User: The target is a DUF2642 domain-containing protein from Paenibacillus: MNFRQLLRGYLGTVVEIITAHGVTAGTLQSVGSSTLTLKVPPILNGPSGQTAAIPLQSIEFVRIPADG
The starting minibinder is: MVEIDRELARRMSKVLKKRFKEEVEEKGMRPAIVWDKKKKKYLIILFDINDDEDEDGIFPFKDLRHLLEFMAEVAEELGEEEEYEIFKNLLEKL

Structure prediction before any mutation:
């Protein structure tokens, strides 16, 4: 098993990704060979949530919160 | 309650990158930590940024205490005194 395969087990769930630049939380949308994407909730009455792209090599910590 | 914030995650990453320096610098690998709060699992993963087909190093830990004990042991071996003290202090709060 590799990191990408493990992360794909969390597709469709809320995750928190920590990099040197900060913390991004969202629903795990895709896991590619070099990049994952998150669907990030909208903050106000704006458009649908945005997609955040995170290079796998930048990831220091992945947290899957408890249900609820 | 001990939580892993960005600062702690960064310090853990620093120690792991030094511990696996050869793998990081010469083999294109990276350490990452996975904390699954639903399943109460902690993993250190050493993954290849250039090869998505081979198996990665996956190191499971029973709980946060065991992860922090490992991190403190590694920091001590490496002479990373500041990180060692931070990890030991967190262990005392558990």
């Amino acid at each position: 098993m590799n990191f990408r395969q493990l992360l794909r087990g969390y597709l469709g769930t809320v995750v928190e990704i920590i990099t040197a630049h900060g913390v991004t939380a969202g629903t795990l949308q895709s896991v590619g060979s070099s990049t994952l994407t998150l669907k990030v909730p909208p903050i106000l009455n704006g458009p649908s949530g945005q997609t955040a792209a995170i290079p796998l090599q930048s990831i220091e910590f992945v947290r899957i919160p408890a249900d609820g | 309650m001990v939580e892993i914030d960005r600062e702690l995650a960064r310090r853990m990453s620093k120690v792991l990158k030094k511990r696996f320096k050869e793998e990081v610098e010469e083999k294109g690998m990276r350490p990452a930590i996975v904390w699954d709060k639903k399943k109460k699992k902690y993993l250190i993963i050493l993954f290849d940024i250039n090869d998505d087909e081979d198996e990665d190093g996956i190191f499971p830990f029973k709980d946060l205490r065991h992860l922090l004990e490992f991190m403190a042991e590694v920091a001590e071996e490496l002479g990373e005194e500041e990180e060692y003290e931070i990890f030991k202090n967190l262990l005392e709060k558990l």
Where do they meet?

Model: The binder's first strand pairs with the target strand around Glu60 to Ile64. Its first helix lies against target Ile18 and Phe61, while its second strand and the following loop meet target Met1 to Arg4, Leu56 and Gln57. Every structure here, and every verdict on whether binding rises, falls or holds, comes from computation rather than measurement.

User: What does p.Ser13His/p.Phe47Leu/p.Asn50Ile do to the binder?

Model: The modelled interface deteriorates. In the second strand, the smaller Leu47 keeps target Phe3 and Leu56 but loses Gln57. His13 meets target Glu60 as serine did, and loop position 50 still has no lasting contact. No single substitution can be blamed.

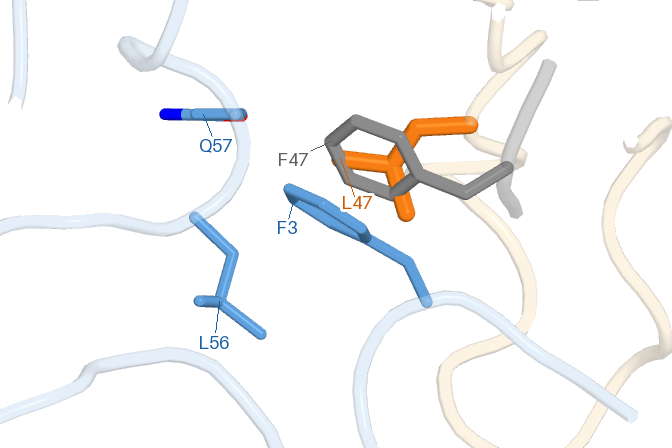
The p.Phe47Leu substitution beside target Phe3, Leu56 and Gln57, with the old side chain gray, the new one orange and target residues blue. Here and below, any dashes link polar atoms that lie close in one sampled model; some don't hold up in repeat predictions, and the text doesn't count them.

User: And p.Ala9Leu/p.Asp54Pro?

Model: This is a poorer predicted binder. Leu9 keeps target Ile18 and Phe61, but its helix loses other contacts, possibly through crowding. In the loop, Pro54 gives up aspartate's hydrogen bond to target Asn2.

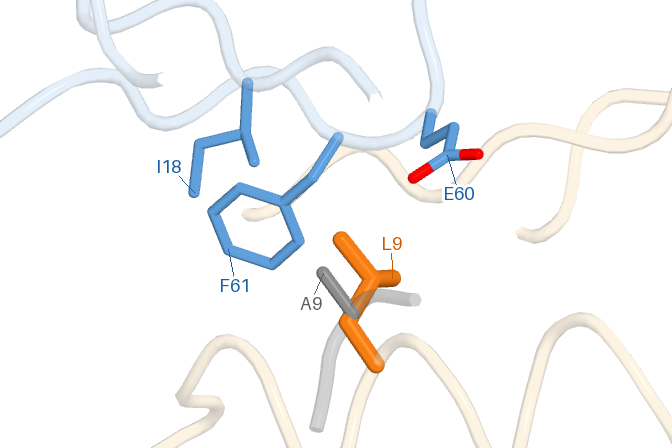
The p.Ala9Leu substitution with target Ile18, Glu60 and Phe61.

User: What about p.Glu3Arg/p.Ile33Val/p.Lys37Glu?

Model: The modelled interface improves, and this mutant becomes the baseline. Just past the pairing strand, Glu37 adds a salt bridge to target Arg63, where lysine offered a like charge. That may help, though it isn't isolated. Val33 preserves the strand pairing, and Arg3 finds no steady partner.

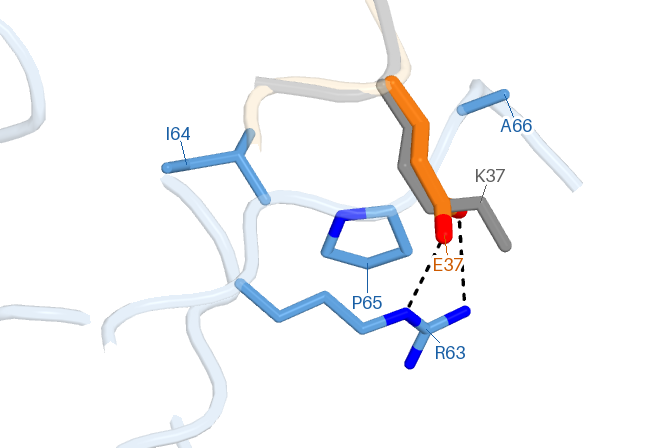
The p.Lys37Glu substitution with target Arg63 to Ala66.

User: How does p.Ser13Val/p.Asn50Tyr compare?

Model: It is predicted to be harmless, with no gain, so the baseline stays. Val13 rests against target Glu60 like serine, and Tyr50 gains a hydrogen bond to target Gln57 without evident benefit.

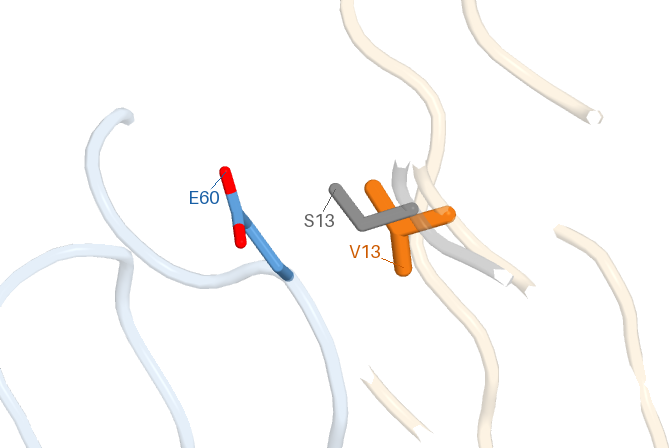
The p.Ser13Val substitution with target Glu60.

User: Next, p.Asp36Gly/p.Lys38His?

Model: The pair is predicted to be harmful. Gly36, at the pairing strand's end, loses the hydrogen bond and packing against target Tyr10, and may loosen the backbone. His38 still touches target Asp67 but lacks lysine's salt bridge.

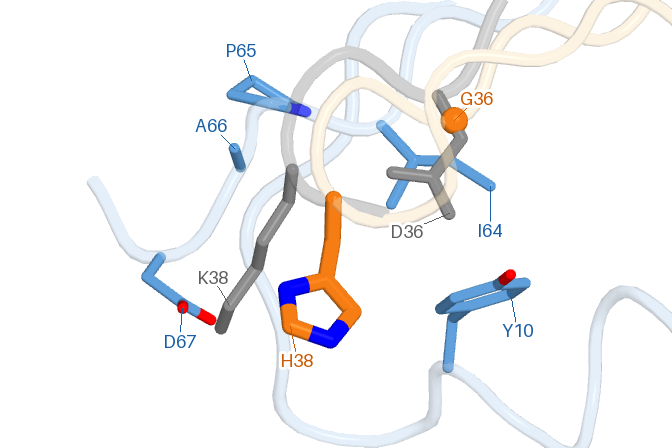
The p.Asp36Gly/p.Lys38His substitutions with target Tyr10 and Ile64 to Asp67.

User: Does p.Met12Arg/p.Pro31Thr matter?

Model: Predicted binding holds level. Arg12 in the first helix now leans on target Phe61, while binder Ala9 loses that contact. Thr31, like proline, only grazes target Ile59 and Glu60.

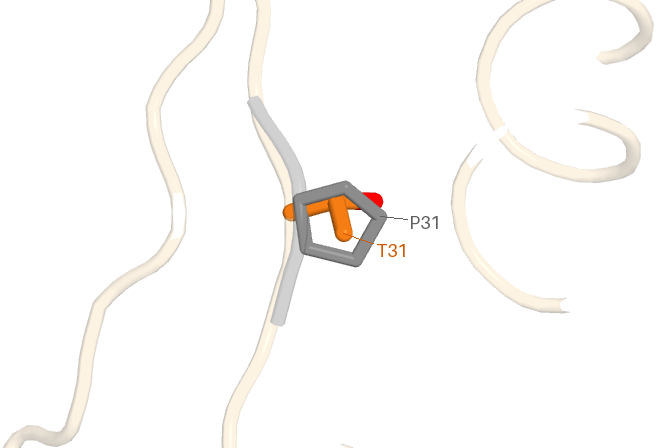
The p.Pro31Thr substitution, with no target residue near enough to draw.

User: And p.Ser13Tyr/p.Lys38Phe/p.Phe47Ile?

Model: The modelled interface is about as good as before. Tyr13 keeps target Glu60, Phe38 trades the salt bridge with target Asp67 for contact with Ala66, and Ile47 retains only target Phe3. Neither that bridge nor the ring at 47 appears indispensable.

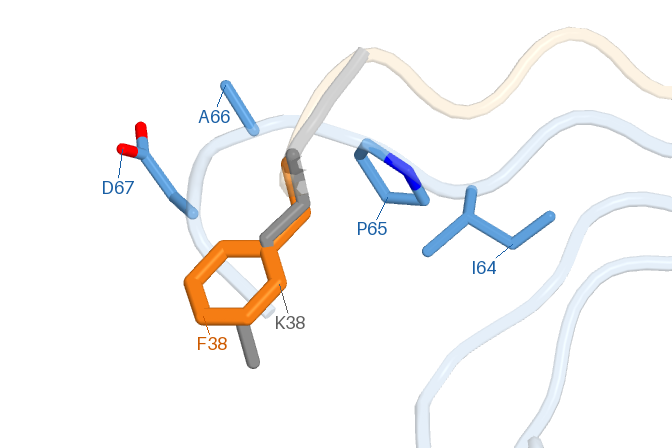
The p.Lys38Phe substitution with target Ile64 to Asp67.

User: What about p.Lys17His alone?

Model: It is predicted to be neutral. This helix position loses its salt bridge to target Glu60, suggesting that the bridge contributes little.

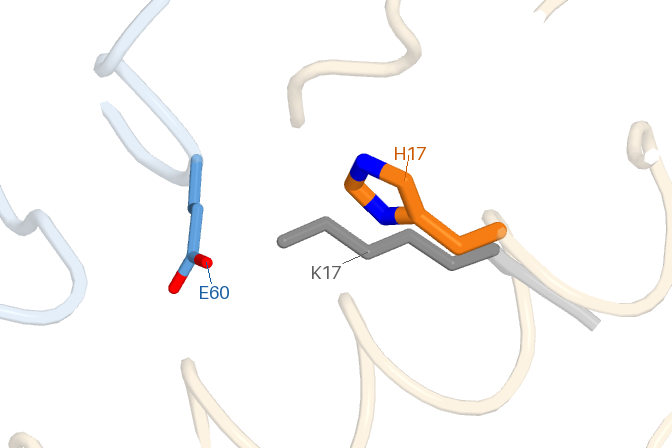
The p.Lys17His substitution with target Glu60.

User: How does p.Ile4Val/p.Ala32Val fare?

Model: It is a better predicted binder and the new baseline. In the pairing strand, Ala32 touched target Glu60, whereas Val32 reaches target Phe3 and Ile59. Valine suits both a strand and hydrophobic neighbours, making it the plausible contributor. However, Val4 arrives with it, keeping isoleucine's contacts with target Phe61 and Arg63.

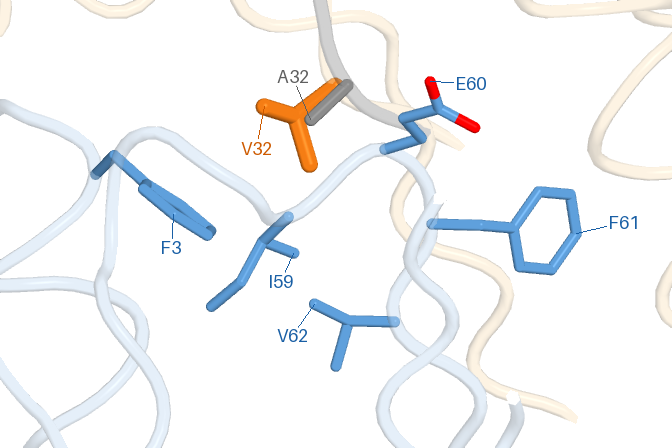
The p.Ala32Val substitution with target Phe3 and Ile59 to Val62.

User: Then p.Arg6His/p.Leu43Val/p.Asp54Thr?

Model: Predicted binding is essentially unchanged. His6 in the first helix hydrogen-bonds to the target backbone at Thr19 instead of Ala20. Position 43 still only brushes target Leu6, and Thr54 drops the bond to target Asn2, which therefore seems expendable.

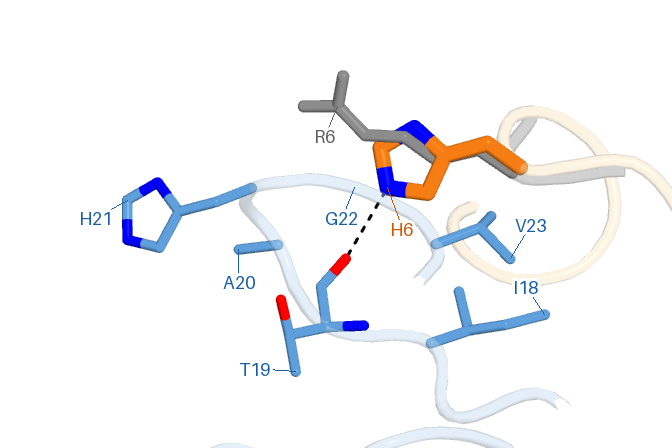
The p.Arg6His substitution with target Ile18 to Val23.

User: What does p.Glu37Arg do?

Model: It is predicted to be helpful and joins the baseline. Arg37 gives up the salt bridge to target Arg63, keeps the backbone pairing with Ile64, and adds hydrogen bonds to the backbone of Pro65 and Asp67. Lysine made neither new bond, so arginine's reach and multiple donors probably matter more than charge alone.

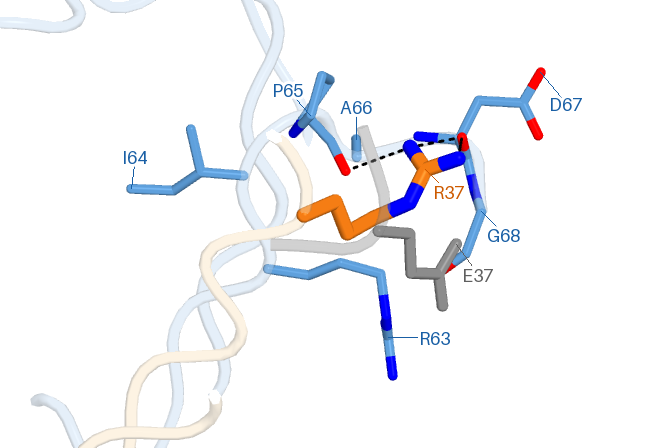
The p.Glu37Arg substitution with target Arg63 to Gly68.

User: And p.Arg10Met/p.Asp52Ser/p.Glu55Arg?

Model: The modelled interface neither improves nor deteriorates. Met10 in the helix gains packing on target Ala20 and Glu60, while Ser52 in the loop loses its hold on target Asn2 and Arg4. Position 55 stays peripheral. Gains and losses may cancel.

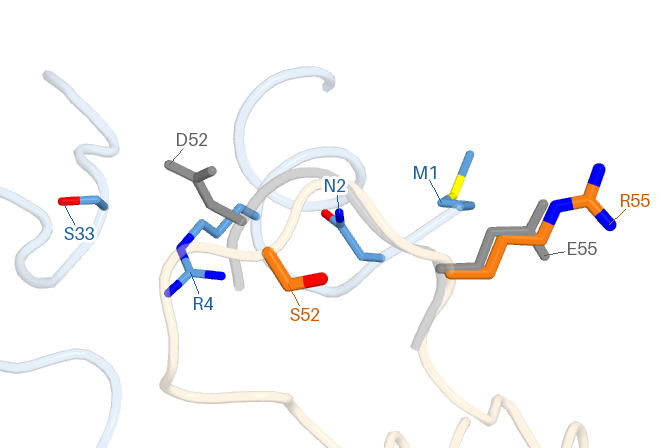
The p.Asp52Ser/p.Glu55Arg substitutions with target Met1, Asn2, Arg4 and Ser33.

User: What happens with p.Val33Asp/p.Phe47Ala/p.Asp56Phe?

Model: The modelled interface deteriorates sharply, and the binder shifts position. Asp33 pairs with target Val62 and Ile64 instead of Glu60 and Val62, forming a salt bridge to Arg63. Ala47 keeps only target Phe3, and Phe56 loses aspartate's hydrogen bonds to target Met1 and Phe3. Aspartate is poorly suited to strands, but any of these changes could contribute.

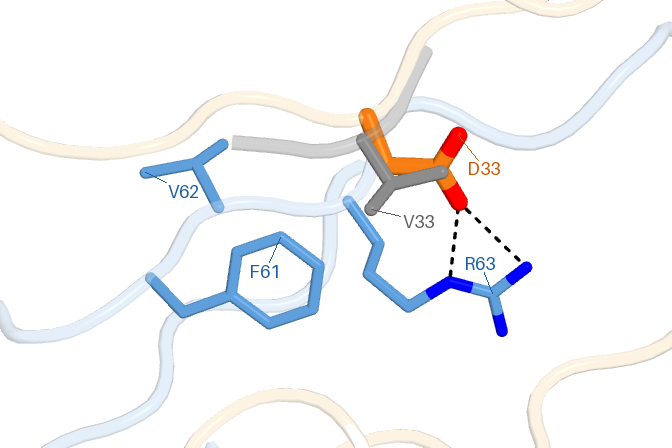
The p.Val33Asp substitution with target Phe61, Val62 and Arg63, the old binder overlaid on the new pose.

User: How about p.Asp5Glu/p.Tyr42Glu?

Model: This is a far poorer predicted binder. Glu5, near the binder's start, gains a salt bridge to target Arg63 but approaches the like-charged Glu16. In the second strand, Glu42 loses tyrosine's packing on target Phe61. Repulsion and lost aromatic contact are both plausible causes.

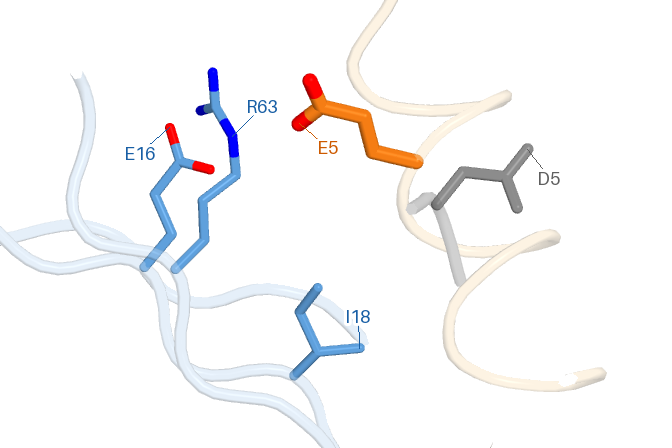
The p.Asp5Glu substitution with target Glu16, Ile18 and Arg63.

User: And p.Arg3Phe/p.Val34Thr?

Model: These are predicted to be harmful. Val34 in the pairing strand rested on target Phe3, which the similarly shaped but polar threonine scarcely reaches. Binder Phe3 loses arginine's packing on target Arg63, although it also removes a like-charge pairing. Weaker hydrophobic packing may explain the decline.

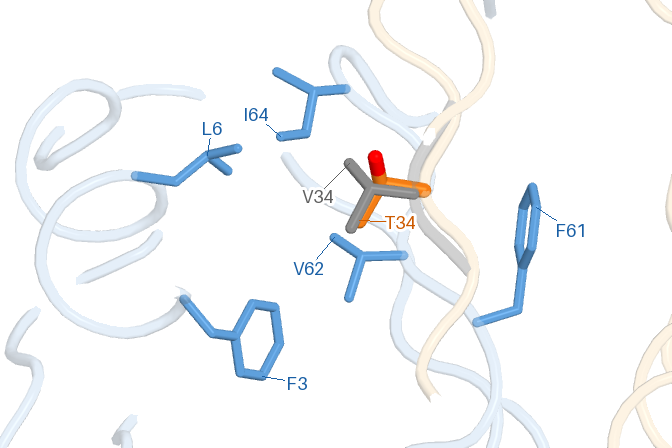
The p.Val34Thr substitution with target Phe3, Leu6, Phe61, Val62 and Ile64.

User: What about p.Ile58Trp?

Model: It is predicted to be harmless. In the third strand, tryptophan keeps target Met1, adds a hydrogen bond to its backbone and reaches target Leu6. The extra bulk fits without a clear advantage.

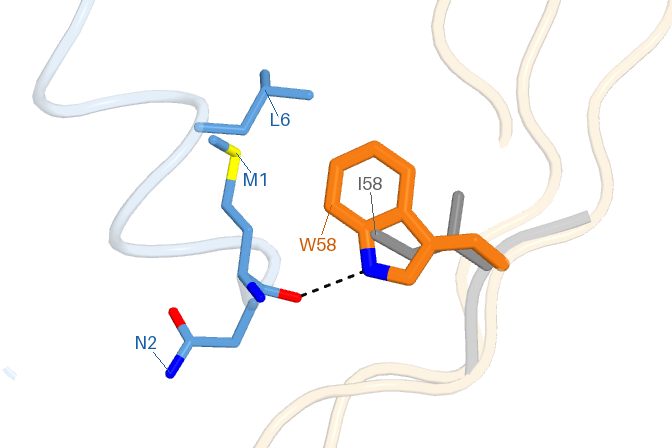
The p.Ile58Trp substitution with target Met1, Asn2 and Leu6.

User: Does p.Trp35Gln/p.Lys39Pro change things?

Model: The mutant is a comparable predicted binder. Gln35 preserves the pairing with target Val62 and Ile64 and the packing on Phe61 and Arg63, adding a hydrogen bond to Arg63. The backbone seems to matter more here than the ring. Pro39 loses only a glancing contact with target Tyr10.

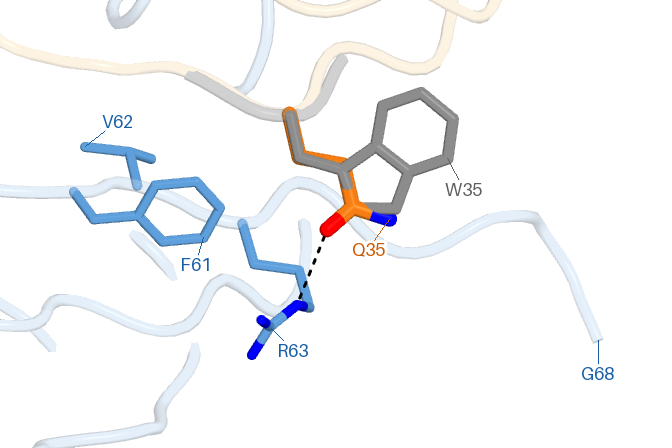
The p.Trp35Gln substitution with target Phe61, Val62, Arg63 and Gly68.

User: And p.Asp52Glu?

Model: The modelled interface holds steady. The longer acid keeps target Asn2 and Arg4 and also touches Ser33, too little to displace the baseline.

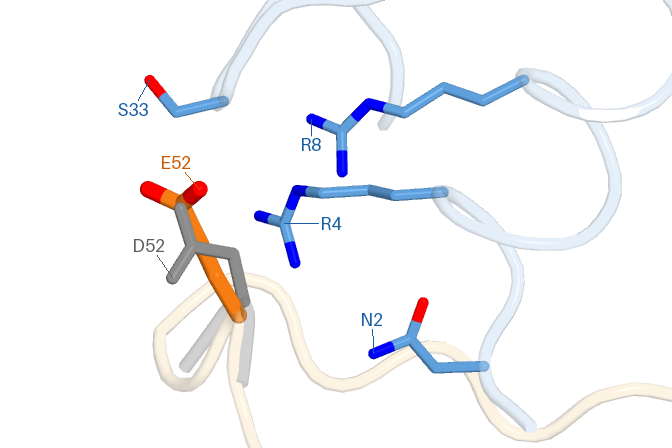
The p.Asp52Glu substitution with target Asn2, Arg4, Arg8 and Ser33.

User: Which design comes out best overall?

Model: The one carrying p.Glu3Arg/p.Ile4Val/p.Ala32Val/p.Ile33Val/p.Lys37Arg, a far better predicted binder than the start, with a confidently modelled interface: MVRVDRELARRMSKVLKKRFKEEVEEKGMRPVVVWDRKKKKYLIILFDINDDEDEDGIFPFKDLRHLLEFMAEVAEELGEEEEYEIFKNLLEKL

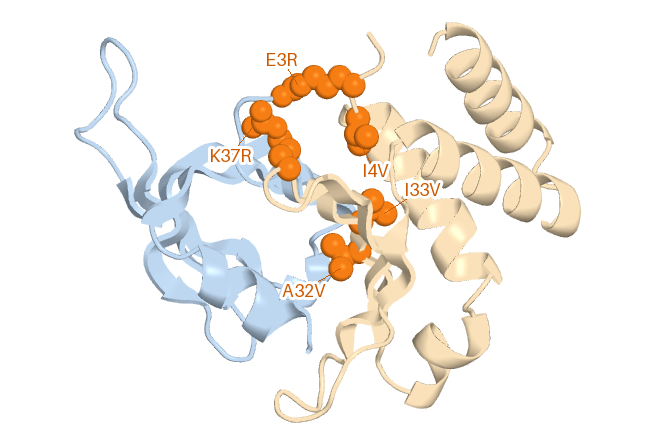
The final complex, with the target pale blue, the binder pale orange and side chains that differ from the start as orange spheres.

User: So what does this target want?

Model: The predictions favor a binder strand paired with target Glu60, Val62 and Ile64, with valines at binder positions 32 to 34 against target Phe3, Ile59 and Phe61. They favor arginine at 37 to bond with the target's tail backbone, the only gain traced to a single substitution.

With less certainty, since these positions change only in groups, they favor keeping binder Ala9 small, Tyr42 aromatic against target Phe61, Asp36 bonded to target Tyr10, Asp56 gripping the target's first residues, and a sizeable hydrophobic side chain at 47. Binder positions 13, 17, 35, 38, 52 and 58 each tolerate some change.

The predictions argue against polar replacements at binder positions 33 and 34, and against acids near target Glu16. A new salt bridge to target Arg63 is no guarantee of better modelled binding, particularly when strand pairing or hydrophobic packing is disturbed alongside it.